Shaping a nanobody for a charged helical site on a NADAR domain

This site poses a problem of mixed chemistry: acidic and basic side chains lie among aromatic and aliphatic ones on a largely helical surface. A binder must cover the nonpolar parts while leaving the charges near water or a suitable partner. The target is a NADAR domain-containing protein from the Terrabacteria group, possibly a single domain of it, and the binder is a nanobody.

Target sequence: MSGSVGEPRSVEEVRALEERGHHLKYVYFWGHQPGPGGQACLSQWWESPFTVDDVTFRTAEHWMMAQKARLFGDEEAFTRILAAPHPKAAKDLGQKVRGFDEATWVDHRFEIVTAGNVAKFGQDSTLREYLLGTGSRVLVEASPRDRIWGIGLAADDDRAASPSQWLGLNLLGFALMEARGRLAAAAT

Starting nanobody: QVQLVESGGGLVQAGGSLRLSCAASGRTFIILSMGWFRQAPGKERESVAAISTIDNRAHYADSVKGRFTISRDNSKNTVYLQMNSLKPEDTAVYYCAAGVAFSGLREEKYHYWGQGTQVTVSS

All structures and binding effects here come from computation, not experiment. Numbering is sequential along each chain and follows no antibody scheme.

At the start, the nanobody's CDR1 loop lies around target R70, CDR2 reaches target W63, Q67, E111, A115 and R182, and CDR3 meets the helix bearing target H108. Every substitution is in the nanobody. Each variant is compared with the reference, the best design so far, which is initially the starting nanobody.

1. What do F29Y and I31L do together in CDR1? They are predicted to be severely damaging, and the variant has no reliable pose. In the reference, the backbones of both residues hydrogen-bond to target R70, and F29 rests against target R70, G73, D74, E75 and F78. An added hydroxyl or shifted branch may upset this fit, but the effects cannot be separated.

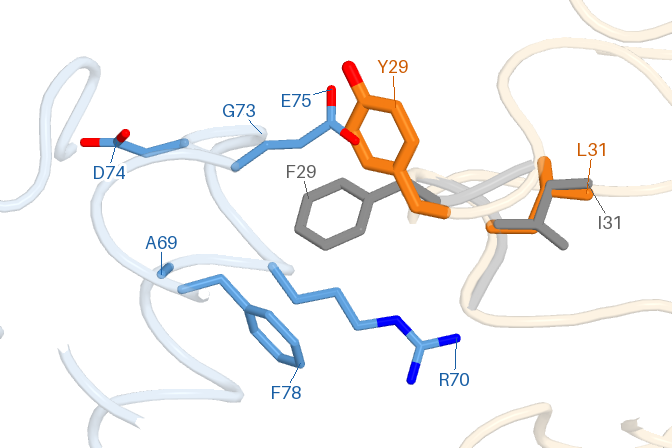
F29Y and I31L overlaid on the reference pose near target R70, E75 and F78, with old side chains gray, new ones orange and target residues blue. Each close-up shows one of several predicted models, with close polar atoms joined by dashes; the text counts only contacts that most of the models share.

2. How does CDR3 respond to A101G and G104K? The pair is predicted to strengthen binding and becomes the reference. Position 101 only grazes target H108 before and after. G104 has no steady contact, whereas K104 forms a salt bridge with target E111, and the nanobody's R57 loses its own bridge to that glutamate. Lysine may be the better-placed partner, though glycine's flexibility could also contribute.

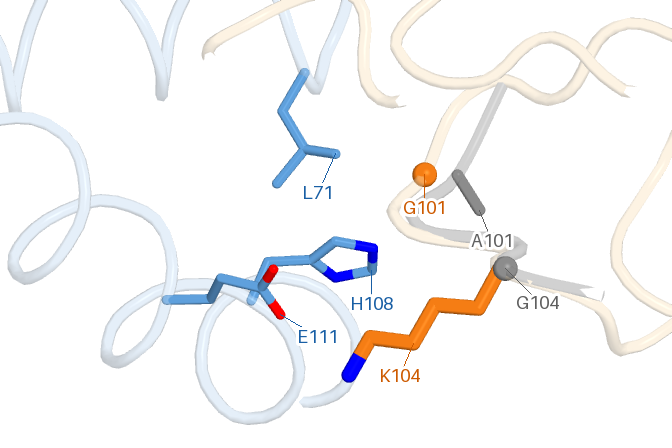
A101G and G104K with target L71, H108 and E111.

3. What follows from R27Q and F29K in CDR1? This variant is expected to be a far weaker binder and cannot be placed with confidence. The substitutions remove the arginine that hydrogen-bonds to the backbone of target G73 and the ring that covers the patch by target F78. Lysine might seem suited to the nearby acids, but it lacks a flat face and brings positive charge near target R70.

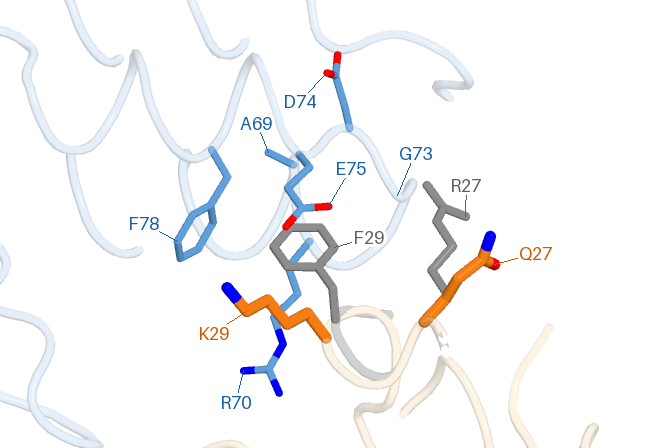
F29K and R27Q overlaid on the reference pose near target R70, G73 and F78.

4. What if R27Q is paired with K104R? Binding is predicted to weaken. R104 keeps the salt bridge to target E111, but Q27 has no steady contact, and the backbone of the nanobody's F29 loses its hydrogen bond to target R70. These losses point toward CDR1 without clearing K104R. The milder result also suggests that F29K does much of the harm in variant 3.

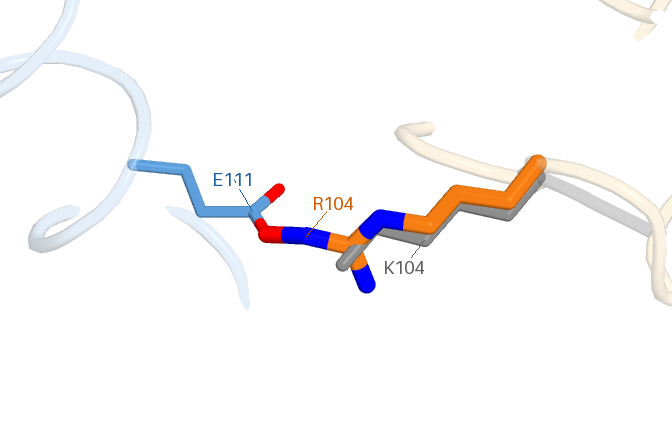
K104R with target E111.

5. Where do R27F and I30Q lead? They are expected to reduce affinity sharply, leaving the pose uncertain. Phenylalanine cannot supply arginine's side-chain hydrogen bond to target G73, while I30 only brushes target R70 and G73 in the reference. Either change could be responsible.

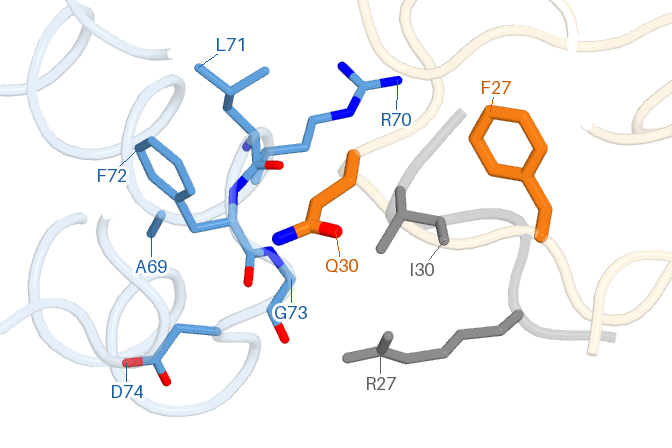
R27F and I30Q overlaid on the reference pose near target R70, G73 and D74.

6. What is the effect of R57F in CDR2? It is predicted to be damaging. R57 lies against target R182 despite their like charges, whereas F57 makes no steady contact. Arginines can stack against each other, and that packing apparently counts for more than relief from repulsion.

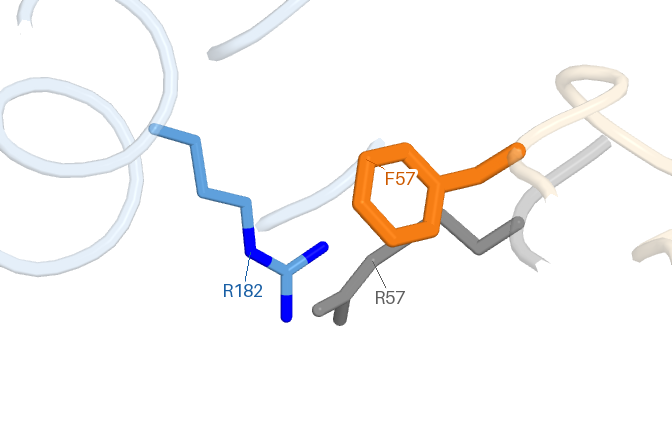
R57F with target R182.

7. How do L32G in CDR1 and I54V in CDR2 fare? The variant is predicted to bind much worse, with no dependable pose. In the reference, L32 sits against target R70 and L71, and I54 against target W63 and Q67. Both substitutions remove nonpolar bulk and probably leave gaps, while glycine may also loosen the loop.

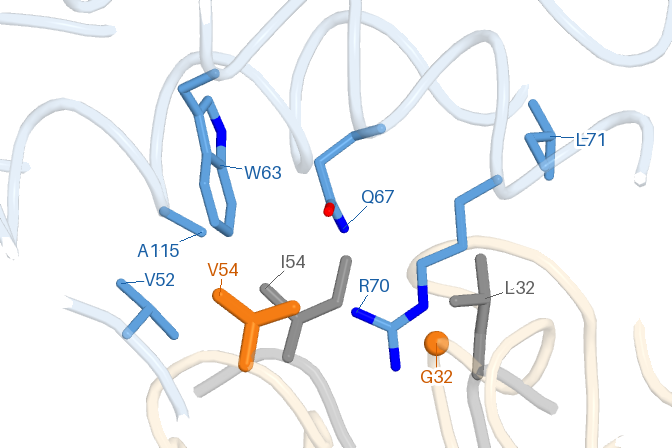
I54V and L32G with target W63, Q67, R70 and L71.

8. What about I54R alone? It is predicted to weaken binding greatly, and no convincing pose emerges. A compact hydrocarbon beside target W63 and Q67 gives way to a long, charged side chain. Arginine is probably hard to fit and to keep hydrated here, especially near target R70.

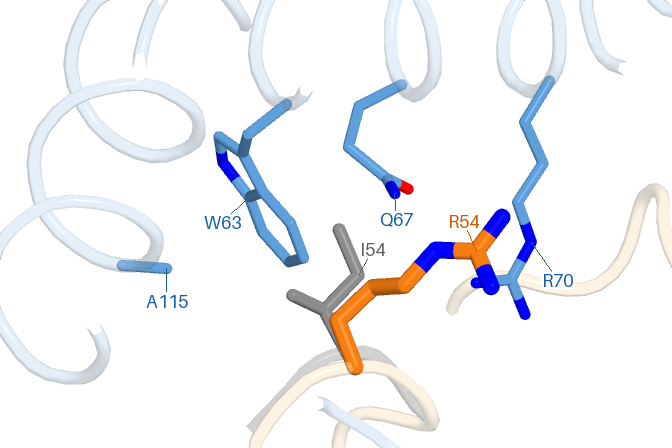
I54R overlaid on the reference pose near target W63, Q67, R70 and A115.

9. What comes of combining F29K with I31Q? A much weaker binder is expected, and its placement is unresolved. Both reference residues bond to target R70 through the backbone, which the new residues could do in principle. Losing the ring's packing near target F78 is a likely cause, although glutamine may also disturb the loop.

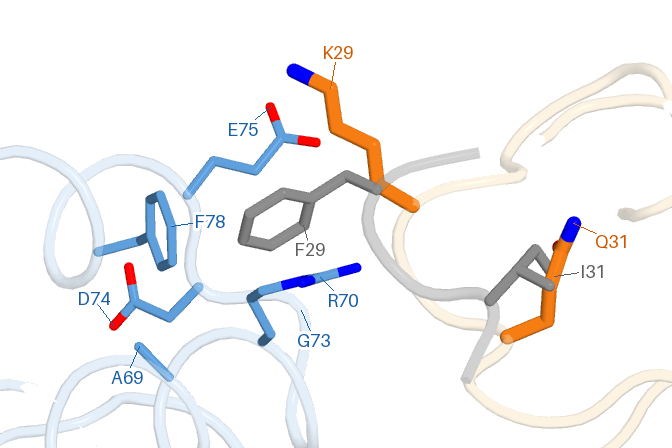
F29K and I31Q with target R70, E75 and F78.

10. How does F29N perform by itself? It is predicted to be highly damaging and yields no trustworthy pose. Asparagine is too short and polar to cover the surface from target R70 to F78 as phenylalanine does. This isolates position 29 and suggests that its side chain matters, beyond its backbone hydrogen bond.

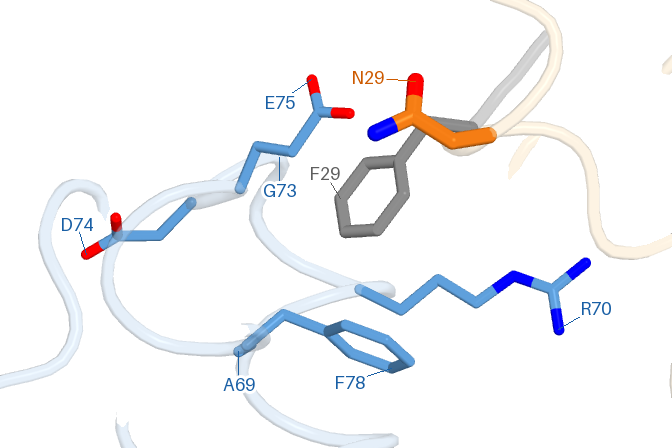
F29N overlaid on the reference pose near target R70, E75 and F78.

11. And R27F on its own? Affinity is expected to fall steeply, again without a settled pose, so variant 5 can be explained without I30Q. Losing the hydrogen bond to target G73 is probably only part of the reason, since Q27 also lacks it in variant 4 and costs less. A hydrophobic ring may be poorly accommodated at this polar edge.

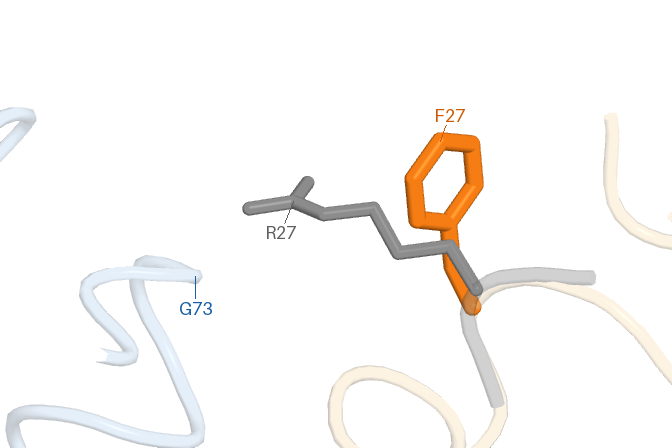
R27F overlaid on the reference pose near target G73.

12. What happens with D55H in CDR2 and K104E in CDR3? Together they are predicted to weaken binding substantially. H55 still touches target A115 and gains a hydrogen bond to target E111, but loses aspartate's salt bridge to target R182. E104 has no steady contact where lysine pairs with target E111, and the nanobody's framework N74 leaves target D53. The new hydrogen bond seemingly cannot offset the lost charge pairs.

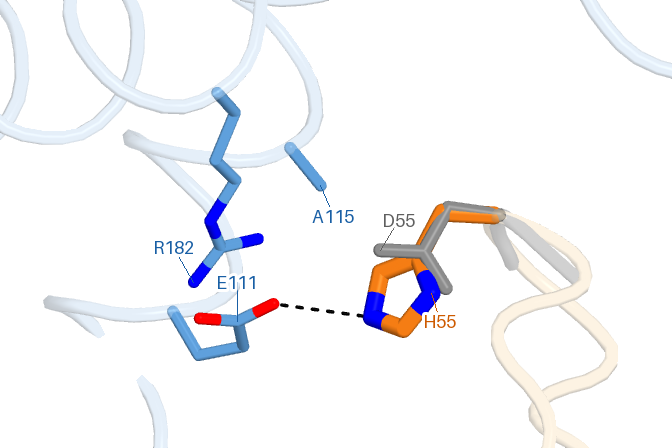
D55H with target E111, A115 and R182.

13. What does F102I do in CDR3? It is predicted to be advantageous and is carried forward. Isoleucine keeps the backbone hydrogen bond to target H108 and the packing on target H108 and E111, but no longer touches target I112. The nanobody's I54 now packs against target I112 and A115, so the smaller side chain may let CDR2 settle closer.

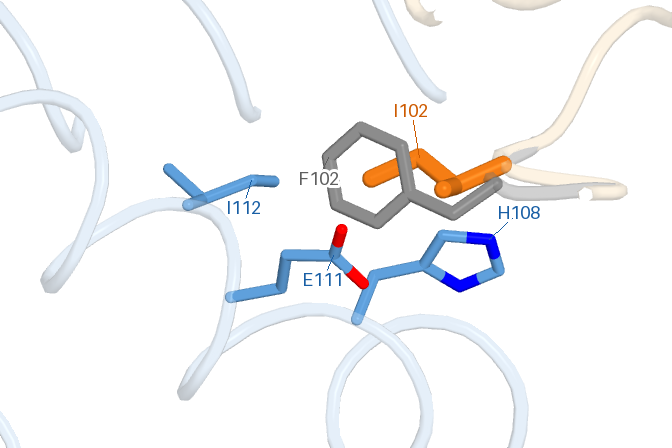
F102I with target H108, E111 and I112.

14. How do I30N in CDR1 and H111D in CDR3 compare with that reference? They are expected to enhance affinity, and both are kept. N30 packs against target G73, which isoleucine only skims, while nanobody position 111 has no steady contact either way. Meanwhile, the nanobody's R27 loses its hydrogen bond to target G73, and its D55 loses the bridge to target R182. The contacts do not fully explain the gain or assign it to either substitution.

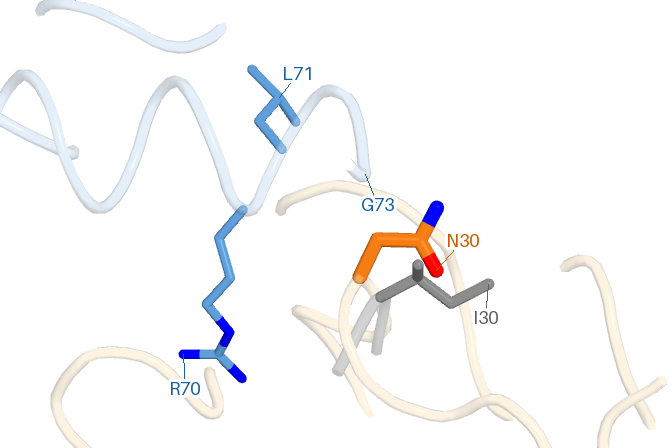
I30N with target R70, L71 and G73.

15. What is the result of F29H with I31F? The variant is predicted to bind far worse. Both backbone hydrogen bonds to target R70 survive, but H29 packs only on target E75, giving up R70, G73, D74 and F78. A smaller, more polar ring seems a poor stand-in for phenylalanine, though the bulk of F31 may contribute.

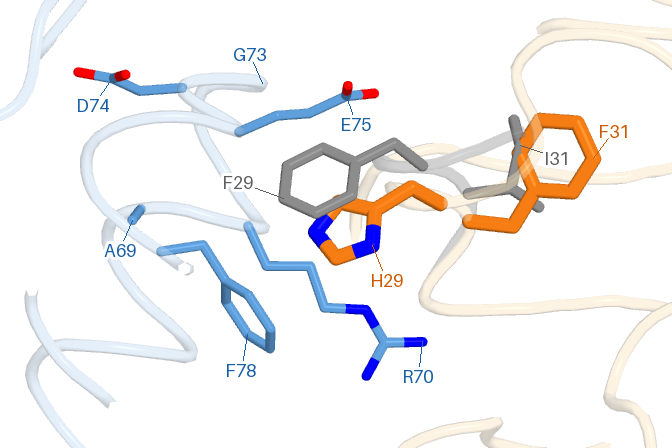
F29H and I31F with target R70, E75 and F78.

16. How does F29A play out alongside R57W? The combination is predicted to be very damaging. A29 retains its backbone hydrogen bond to target R70 but none of the ring's packing, and the nanobody's I31 loses its bond to R70. W57 still lies against target R182 without arginine's repulsion, and the nanobody's D55 is no longer close to target E111. Any electrostatic relief appears too small to repay the losses in CDR1.

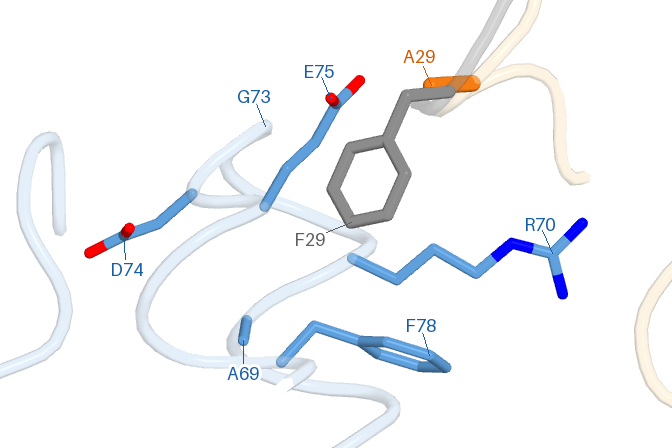
F29A with target R70, E75 and F78.

17. What do L32M and R57S bring? They are expected to give a much weaker binder, with its pose in doubt. Methionine stays nonpolar but changes the shape presented to target R70 and L71, and serine is probably too short to reach target R182 as arginine does. Either or both could account for the loss.

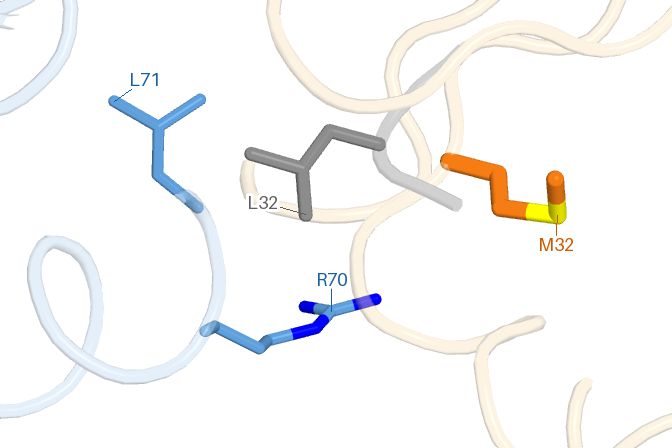
L32M overlaid on the reference pose near target R70 and L71.

18. What is the effect of N30R in CDR1? It is predicted to weaken binding drastically, and no firm pose is found. Asparagine fits against target G73, whereas arginine needs more room and brings positive charge near target R70. Crowding or repulsion is a plausible cause.

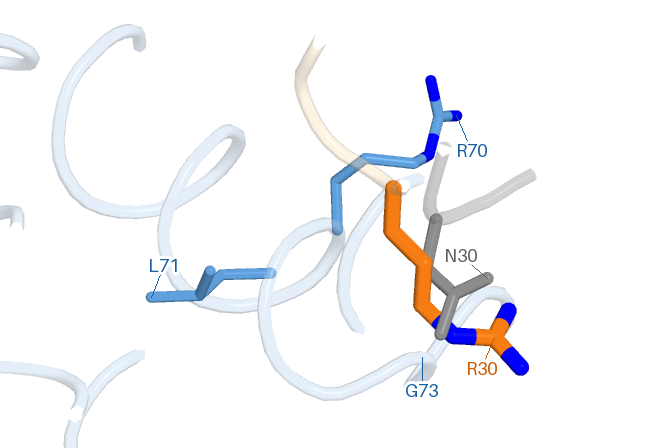
N30R with target R70, L71 and G73.

The best design overall is variant 14, which carries I30N, A101G, F102I, G104K and H111D. It is predicted to bind far better than the starting nanobody, and its modelled interface is confident.

Final nanobody: QVQLVESGGGLVQAGGSLRLSCAASGRTFNILSMGWFRQAPGKERESVAAISTIDNRAHYADSVKGRFTISRDNSKNTVYLQMNSLKPEDTAVYYCAAGVGISKLREEKYDYWGQGTQVTVSS

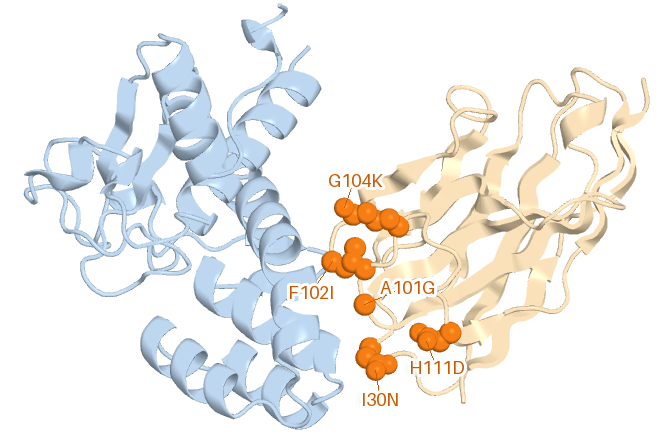
The whole final complex, with the target pale blue, the nanobody pale orange and side chains that differ from the start as orange spheres.

For this target, the predictions favor a CDR1 fitted closely around target R70. The nanobody's F29 supplies a broad nonpolar ring reaching target F78, and L32 covers target R70 and L71. The backbones of nanobody residues 29 and 31, along with T53 in CDR2, hydrogen-bond to that arginine. Compact, neutral asparagine suits nanobody position 30, and arginine remains the preferred choice at 27, although its hydrogen bond is absent from the final model.

Elsewhere on the nanobody, the predictions favor isoleucine at 54 against target W63 and I112, and isoleucine over phenylalanine at 102 against target H108 and E111. D55 rests on target A115, R57 lies against target R182, and framework R72 and N74 meet target D53. Lysine is favored at 104, but it is never tested alone, and its salt bridge to target E111 is not among the final contacts.

The predictions argue most directly against asparagine at nanobody position 29, phenylalanine at 27 or 57, and arginine at 30 or 54. Paired substitutions add caution about any other replacement of F29, changing L32, or combining histidine at 55 with an acid at 104.